# Nanobody design against a mycobacterial DUF35 protein

The site on this DUF35 domain-containing protein from Mycobacteriaceae posed a problem of mixed chemistry. Its strands and loops set aromatic and aliphatic side chains among polar and charged ones, so a binder had to cover greasy surface without stranding polar groups away from water. Every structure and binding effect described here was a computational prediction rather than a measurement.

Target sequence: MTAPDRPTIDADGQAWWSATQDRRLLVNACRSCGRKSLYARPFCPHCWAEDVELAPATGRARLYTWSVIHHNAAPFDTRTPYVLAMVDLEEGPRLMTVVENCRVEDLRADMQLVIAFRDDEDGFVVPVFRPAAD

Starting nanobody: AVQLQASGGGFVQPGGSLRLSCAASGFTSPFEFMNWFRQAPGKEREFVSEIIIFFGETYYADSVKGRFTISRDNSKNTVYLQMNSLRAEDTATYYCAKEVRLGPFAPAEIYWGQGTQVTVSS

In silico complex, binder last:
Amino acid sequence: MTAPDRPTIDADGQAWWSATQDRRLLVNACRSCGRKSLYARPFCPHCWAEDVELAPATGRARLYTWSVIHHNAAPFDTRTPYVLAMVDLEEGPRLMTVVENCRVEDLRADMQLVIAFRDDEDGFVVPVFRPAAD
Amino acid sequence: AVQLQASGGGFVQPGGSLRLSCAASGFTSPFEFMNWFRQAPGKEREFVSEIIIFFGETYYADSVKGRFTISRDNSKNTVYLQMNSLRAEDTATYYCAKEVRLGPFAPAEIYWGQGTQVTVSS
């Protein structure tokens, strides 16, 4: 039985998700303006060029903002509580993610985070962020 | 099922203002993004604005930055696009869309509302 919080991978997202299953984070890099974006779109959100390519990212980020989600509607209620966050990747893009392995009282703005790849019950690999080691 | 109702289009002179509304119904989640796109006749659909519903973070195409403002009404599941200093090149059918993600990185399923016409003409 497939968990309801797993993505339906379409052709536009297949390369990005394939990299994630291999524990690699890719970002879109625009060949026209040089800016980077995370979400797999066929266009650059900055200059509208359709000349974007996937490029590797370090997986390092800083915590921008967060909230602890205690209750959610189905199908998302099976994973509460969790820390929903916006993080700033070293490469520039701000993205929404989940932060794990951190006590709520230890969360602070600008704390350093690193991507981790969590294996879920069905073998699907989910990208999350965790506090960086000292 | 996700249903979207866009409204507020009309005729306006250059320099004028309009406010578009998009009411969403159906389930909610923390991974939802709401968007405005537009399409002029004979042209490709283009991105206008985005709001990340949970955090309220907003994003704009360069062509509308400073003139358009996306916002939400938390009590009504409604997103607005305030369009100021309108120009002839803003003439288009405007569509709202909802991006639903099953995880923070996931490719989105996109649900489209009916378009609303905006015409800027002197």
């Amino acid at each position: 039985m497939t968990a309801p919080d797993r993505p339906t991978i379409d052709a536009d997202g297949q390369a990005w998700w394939s990299a994630t299953q291999d524990r690699r984070l890719l970002v879109n890099a625009c060949r026209s303006c040089g800016r980077k974006s995370l979400y797999a779109r066929p266009f650059c959100p900055h200059c509208w060029a359709e000349d974007v390519e996937l490029a590797p990212a370090t997986g390092r980020a800083r915590l921008y903002t967060w909230s602890v989600i205690h209750h959610n509607a189905a199908p998302f209620d099976t994973r509460t509580p969790y820390v929903l966050a916006m993080v700033d990747l070293e490469e520039g893009p701000r993205l929404m993610t989940v932060v794990e392995n951190c006590r709520v009282e230890d969360l602070r703005a600008d704390m350093q985070l690193v991507i981790a790849f969590r294996d879920d019950e069905d073998g699907f690999v989910v990208p999350v962020f965790r506090p960086a080691a000292d | 099922a996700v249903q979207l109702q866009a409204s507020g289009g009309g005729f306006v002179q250059p320099g004028g203002s309009l406010r578009l509304s998009c009411a969403a119904s159906g389930f909610t989640s923390p991974f939802e993004f709401m968007n405005w796109f537009r399409q002029a006749p004979g042209k490709e659909r283009e991105f206008v604005s985005e709001i990340i519903i949970f955090f309220g973070e907003t994003y704009y195409a360069d062509s509308v930055k400073g003139r358009f403002t996306i916002s939400r009404d938390n009590s009504k599941n409604t997103v607005y696009l305030q369009m100021n200093s309108l120009r002839a090149e803003d003439t288009a059918t405007y569509y709202c869309a909802k991006e639903v993600r099953l995880g923070p990185f996931a490719p989105a399923e996109i649900y489209w509302g009916q378009g609303t016409q905006v015409t800027v003409s002197s």

Numbering is sequential along each chain, not by an antibody scheme. All mutations were in the binder, and target residues are marked as such.

## Trial 1

In the presence of F55Y + L102T + F105M + P107A, predicted binding appeared diminished relative to the start. Originally, F55 in CDR2 lay across the target's strands, including L84, M86 and M96. In CDR3, L102 met target R6, F105 target T97 and P127, and P107 target W17. The variant could not be placed reliably, so its contacts offered no explanation.

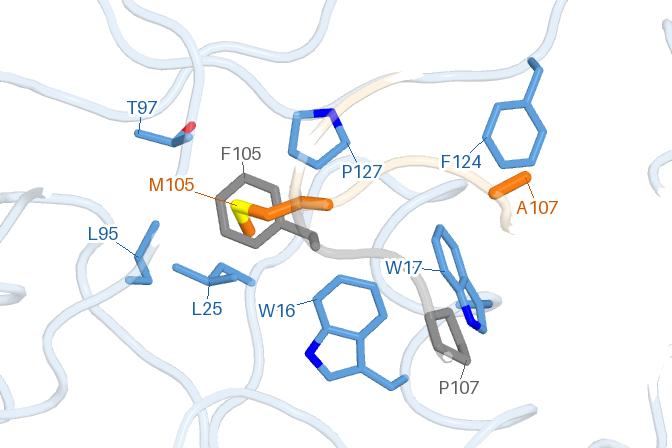
F105M + P107A near target W17, T97 and P127, with old side chains gray, new ones orange and target residues blue. Here and below, any dashes link polar atoms that lie close in one sampled model; a bond that most other predictions lack is treated as absent in the text.

## Trial 2

Swapped into the starting design, P30H + F55W + L102H + F105W impaired predicted binding. P30 in CDR1 had rested on target L84. Two tryptophans may have been too bulky for sites that held phenylalanine, but the docking was too uncertain to tell.

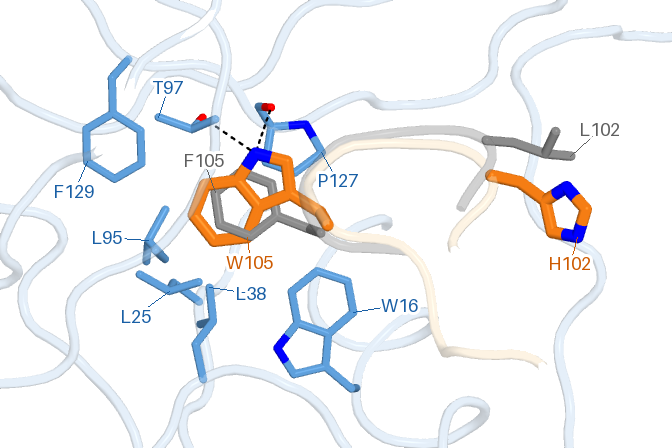
F105W + L102H with target W16, L95, T97 and P127.

## Trial 3

What L102R + G103R produced was much tighter predicted binding, and this became the best design so far. G103 had made no lasting contact, whereas R103 formed salt bridges with target D120 and D122. Position 102 left target R6 and only grazed target F76. Pairing with the two acids probably helped, although the mutations came together and the binder also shifted on the target.

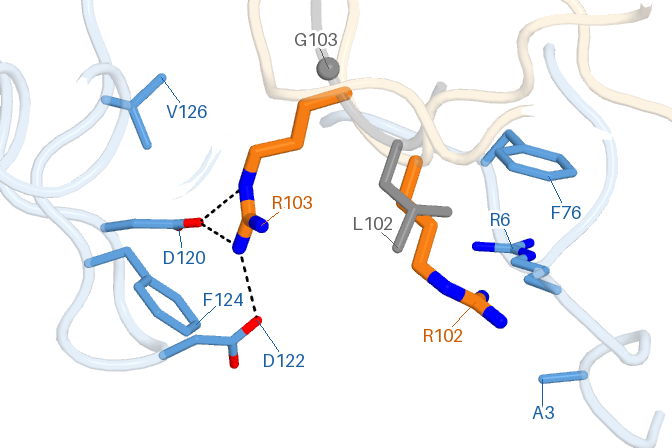
L102R + G103R with target R6, F76, D120 and D122.

## Trial 4

With F31H + F54H + Y59L + F105I, modelled binding appeared enhanced, and all four joined the arginines in the best design so far. Both histidines kept the phenylalanines' contact with target L84 while adding hydrogen bonds, H31 to target Y82 and H54 to target S67. A polar ring plausibly suited these places, where hydroxyls bordered greasy surface. Position 59 moved from target R94 to target P45. The smaller I105 retained target W16, L95, T97 and P127 but gave up target L25, L38 and F129. No mutation could be credited alone.

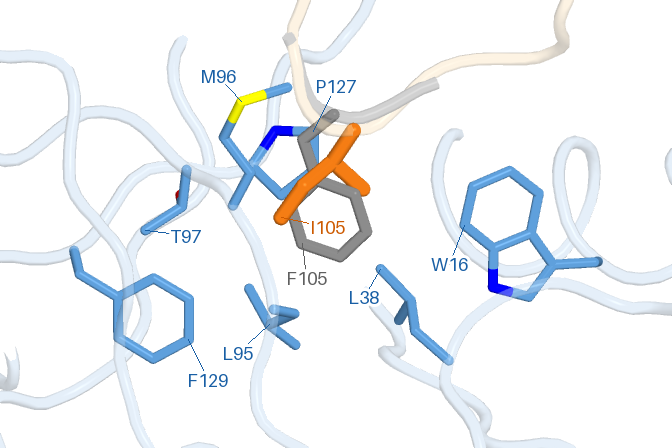
F105I among target W16, L38, L95, P127 and F129.

## Trial 5

Introduced into the best design so far, H31F + E99R + I105F + A108P severely impaired predicted binding. E99 had formed a salt bridge with target R41, whereas R99 set a positive charge beside it, though it reached target D10. F31 lost the hydrogen bond to target Y82. These costs probably outweighed the new contacts of F105 and P108 with target W17.

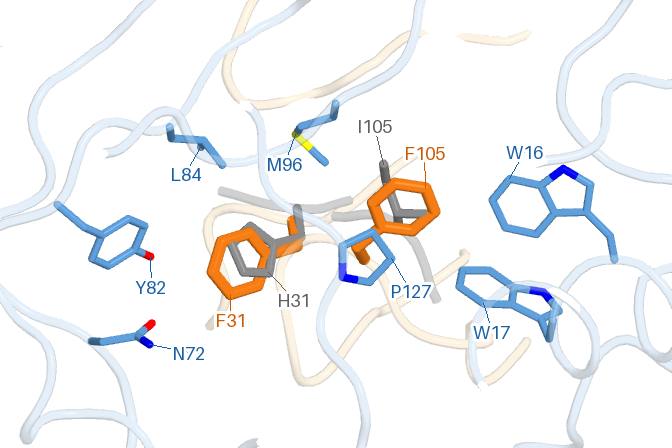
I105F + H31F with target W16, W17, Y82 and L84.

## Trial 6

E57S + I105F produced weaker computed binding. The short, neutral serine lost the salt bridge to target R94 and most of the contact with target M86. F105 reached target L25 and L38 but left target T97. The missing charge pair was a plausible cause, though not an isolated one.

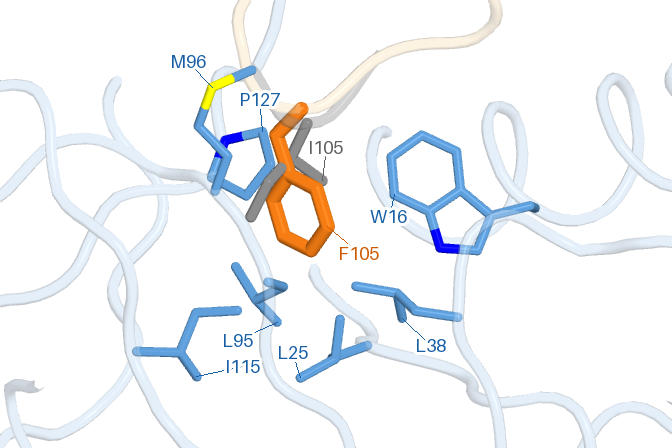
I105F among target W16, L25, L38 and L95.

## Trial 7

In the presence of S29Y + R102L + P104A + E109D, predicted binding appeared greatly diminished. P104 had nestled against target L84, M96, T97 and V98, with a backbone hydrogen bond to target Y39, and alanine held none of these. Y29 and L102 gained contacts, while D109 only brushed target T8. Losing proline's shape and rigidity may have unsettled CDR3.

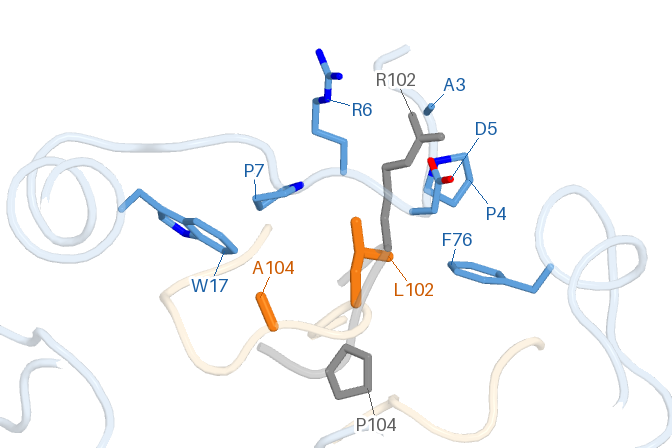
R102L + P104A with target P4, R6, P7 and F76.

## Trial 8

Placed in the best design so far, F33D + H54V sharply impaired modelled binding. F33 had covered target Y39 and M96, while aspartate found no stable partner. Valine could not hydrogen-bond to target S67 and scarcely reached target L84. The loss of either hydrophobic cover or polar pairing could have been responsible.

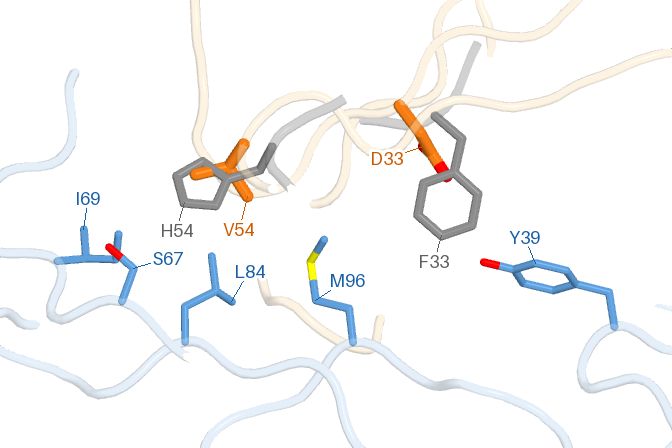
H54V + F33D with target Y39, S67, L84 and M96.

## Trial 9

What H31F + L59Y + I105F + A108G produced was weaker predicted binding. The binder shifted, F31 traded the hydrogen bond to target Y82 for broader packing, and Y59 left target P45. F105 exchanged target T97 for target W17 and T20, while position 108 stayed unengaged. The added aromatic surface apparently failed to repay the losses.

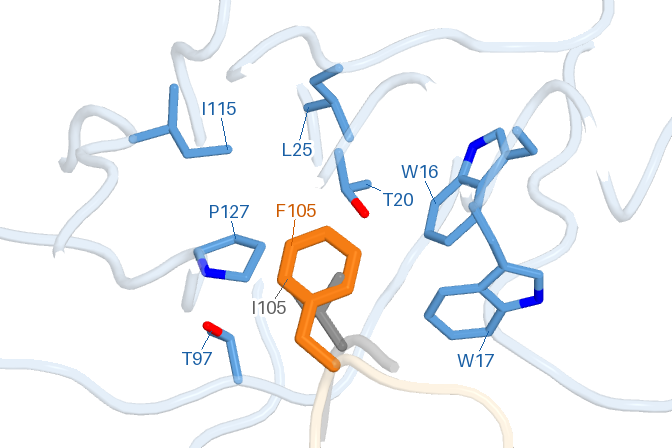
I105F among target W16, W17, T20 and P127.

## Trial 10

With H54I + R103G, computed binding appeared much diminished. Isoleucine kept target L84 but lost the hydrogen bond to target S67. Glycine surrendered the salt bridges to target D120 and D122 and the contact with target V126. This supported a role for these polar pairings without separating them.

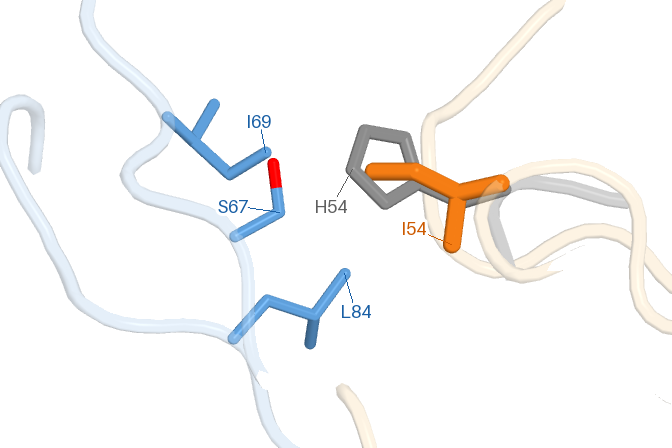
H54I beside target S67, I69 and L84.

## Trial 11

Swapped into the best design so far, S29Y + H31F + F33Y + I105F strongly impaired predicted binding. Y33 added a hydrogen bond to target Y39, and F105 added contact with target L25. However, position 29 lost target F76 and position 31 lost its bond to target Y82. A hydrogen bond gained in one place did not seem to offset the changes elsewhere.

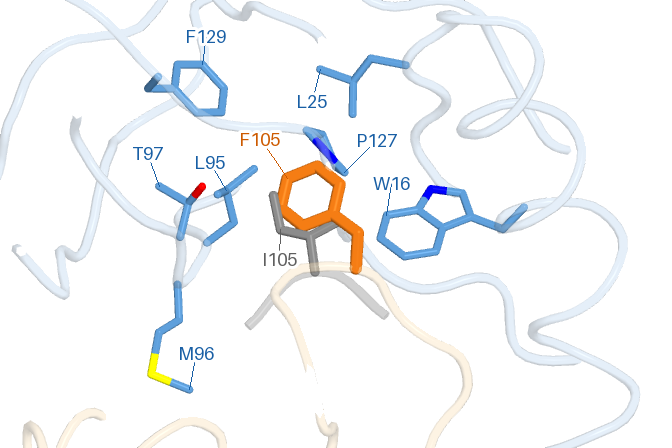
I105F among target W16, L25, L95 and T97.

## Trial 12

F55D + R102Y produced far weaker predicted binding, with no dependable placement of the binder. R102 had only skimmed the target, but F55 had covered target T65, W66, S67, L84, A85, M86 and M96. Burying a carboxylate on that largely nonpolar patch would probably have been costly.

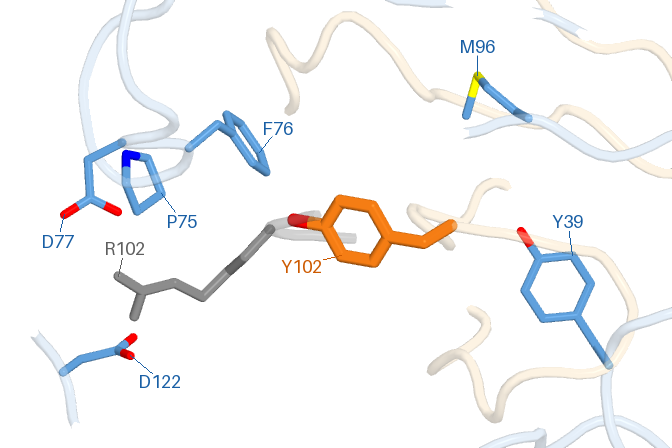
R102Y, overlaid on the earlier design's pose, near target P75, F76, D77 and D122.

## Trial 13

In the presence of S29A + F55V, modelled binding appeared greatly diminished, and again the binder's placement was unresolved. S29 had touched target F76. Valine kept position 55 hydrophobic but probably could not span the surface that the phenyl ring had covered.

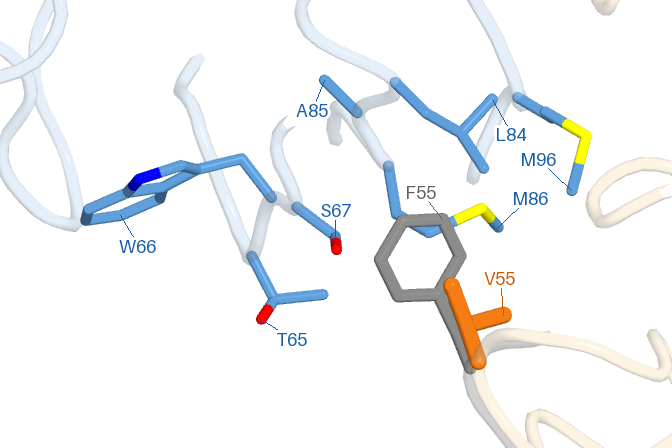
F55V against target W66, L84, M86 and M96.

## Trial 14

Introduced into the best design so far, H31F + H54I + P104A + A108G severely impaired computed binding. The hydrogen bonds from positions 31, 54 and 104 disappeared, and A104 retained only target M96 and T97. G108 made no steady contact. New hydrogen bonds from E57 to target Y64 and from R101 to target Y39 apparently did not compensate.

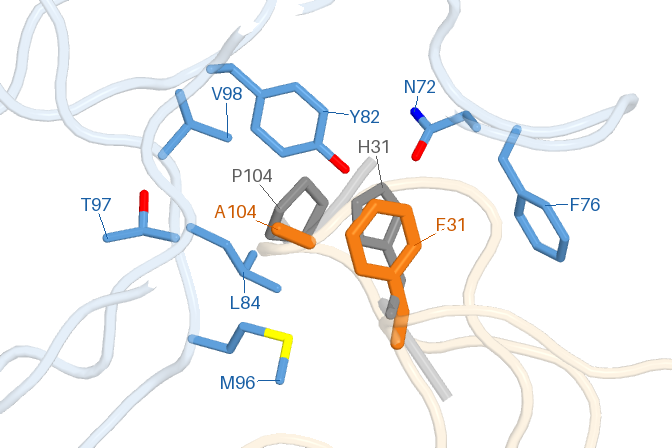
P104A + H31F with target Y82, L84, M96 and T97.

## Trial 15

What I105S + A106L produced was much weaker predicted binding. Serine hydrogen-bonded to target T97 and the backbone of target P127 but abandoned target W16 and L95. L106 kept target W17 and added target F124. The pocket around position 105 seemed to need nonpolar filling more than polar partners.

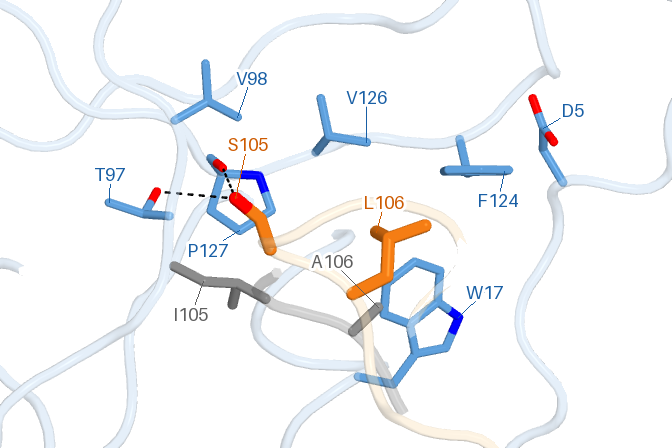
I105S + A106L with target W17, T97, F124 and P127.

## The best design and what the target wants

The overall best came from trial 4 and carried F31H + F54H + Y59L + L102R + G103R + F105I. Its predicted binding was far better than that of the start.

Final nanobody: AVQLQASGGGFVQPGGSLRLSCAASGFTSPHEFMNWFRQAPGKEREFVSEIIIHFGETLYADSVKGRFTISRDNSKNTVYLQMNSLRAEDTATYYCAKEVRRRPIAPAEIYWGQGTQVTVSS

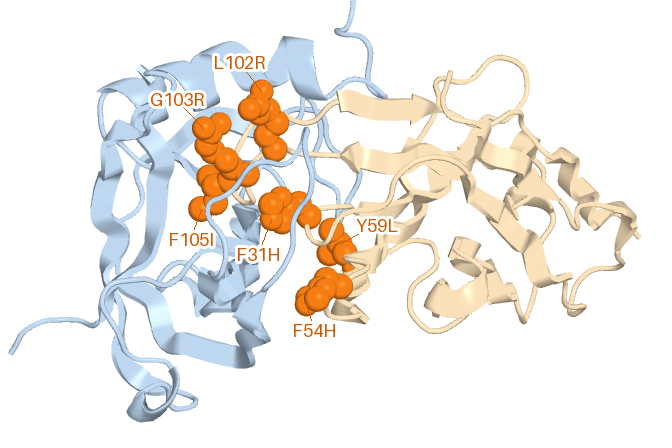
The final complex, with the target pale blue, the binder pale orange and side chains that differ from the start as orange spheres.

Because every trial combined mutations, the preferences at single positions remained inferences. The predictions favored a hydrophobic center, with F55 across target L84, M86 and M96, F33 over target Y39 and M96, and a rigid P104 against the strands. At 105 they favored a medium aliphatic side chain facing target W16 and L95.

Around that center, they favored matched polar groups: histidines at 31 and 54 for target Y82 and S67, arginine at 103 for target D120 and D122, and glutamates at 57 and 99 for target R94 and R41, respectively.

They argued against replacing F55, since every variant that did so lacked a reliable placement. They also disfavored designs that removed P104, broke the charge pairs, made position 105 small and polar, or exchanged the histidines for purely greasy side chains.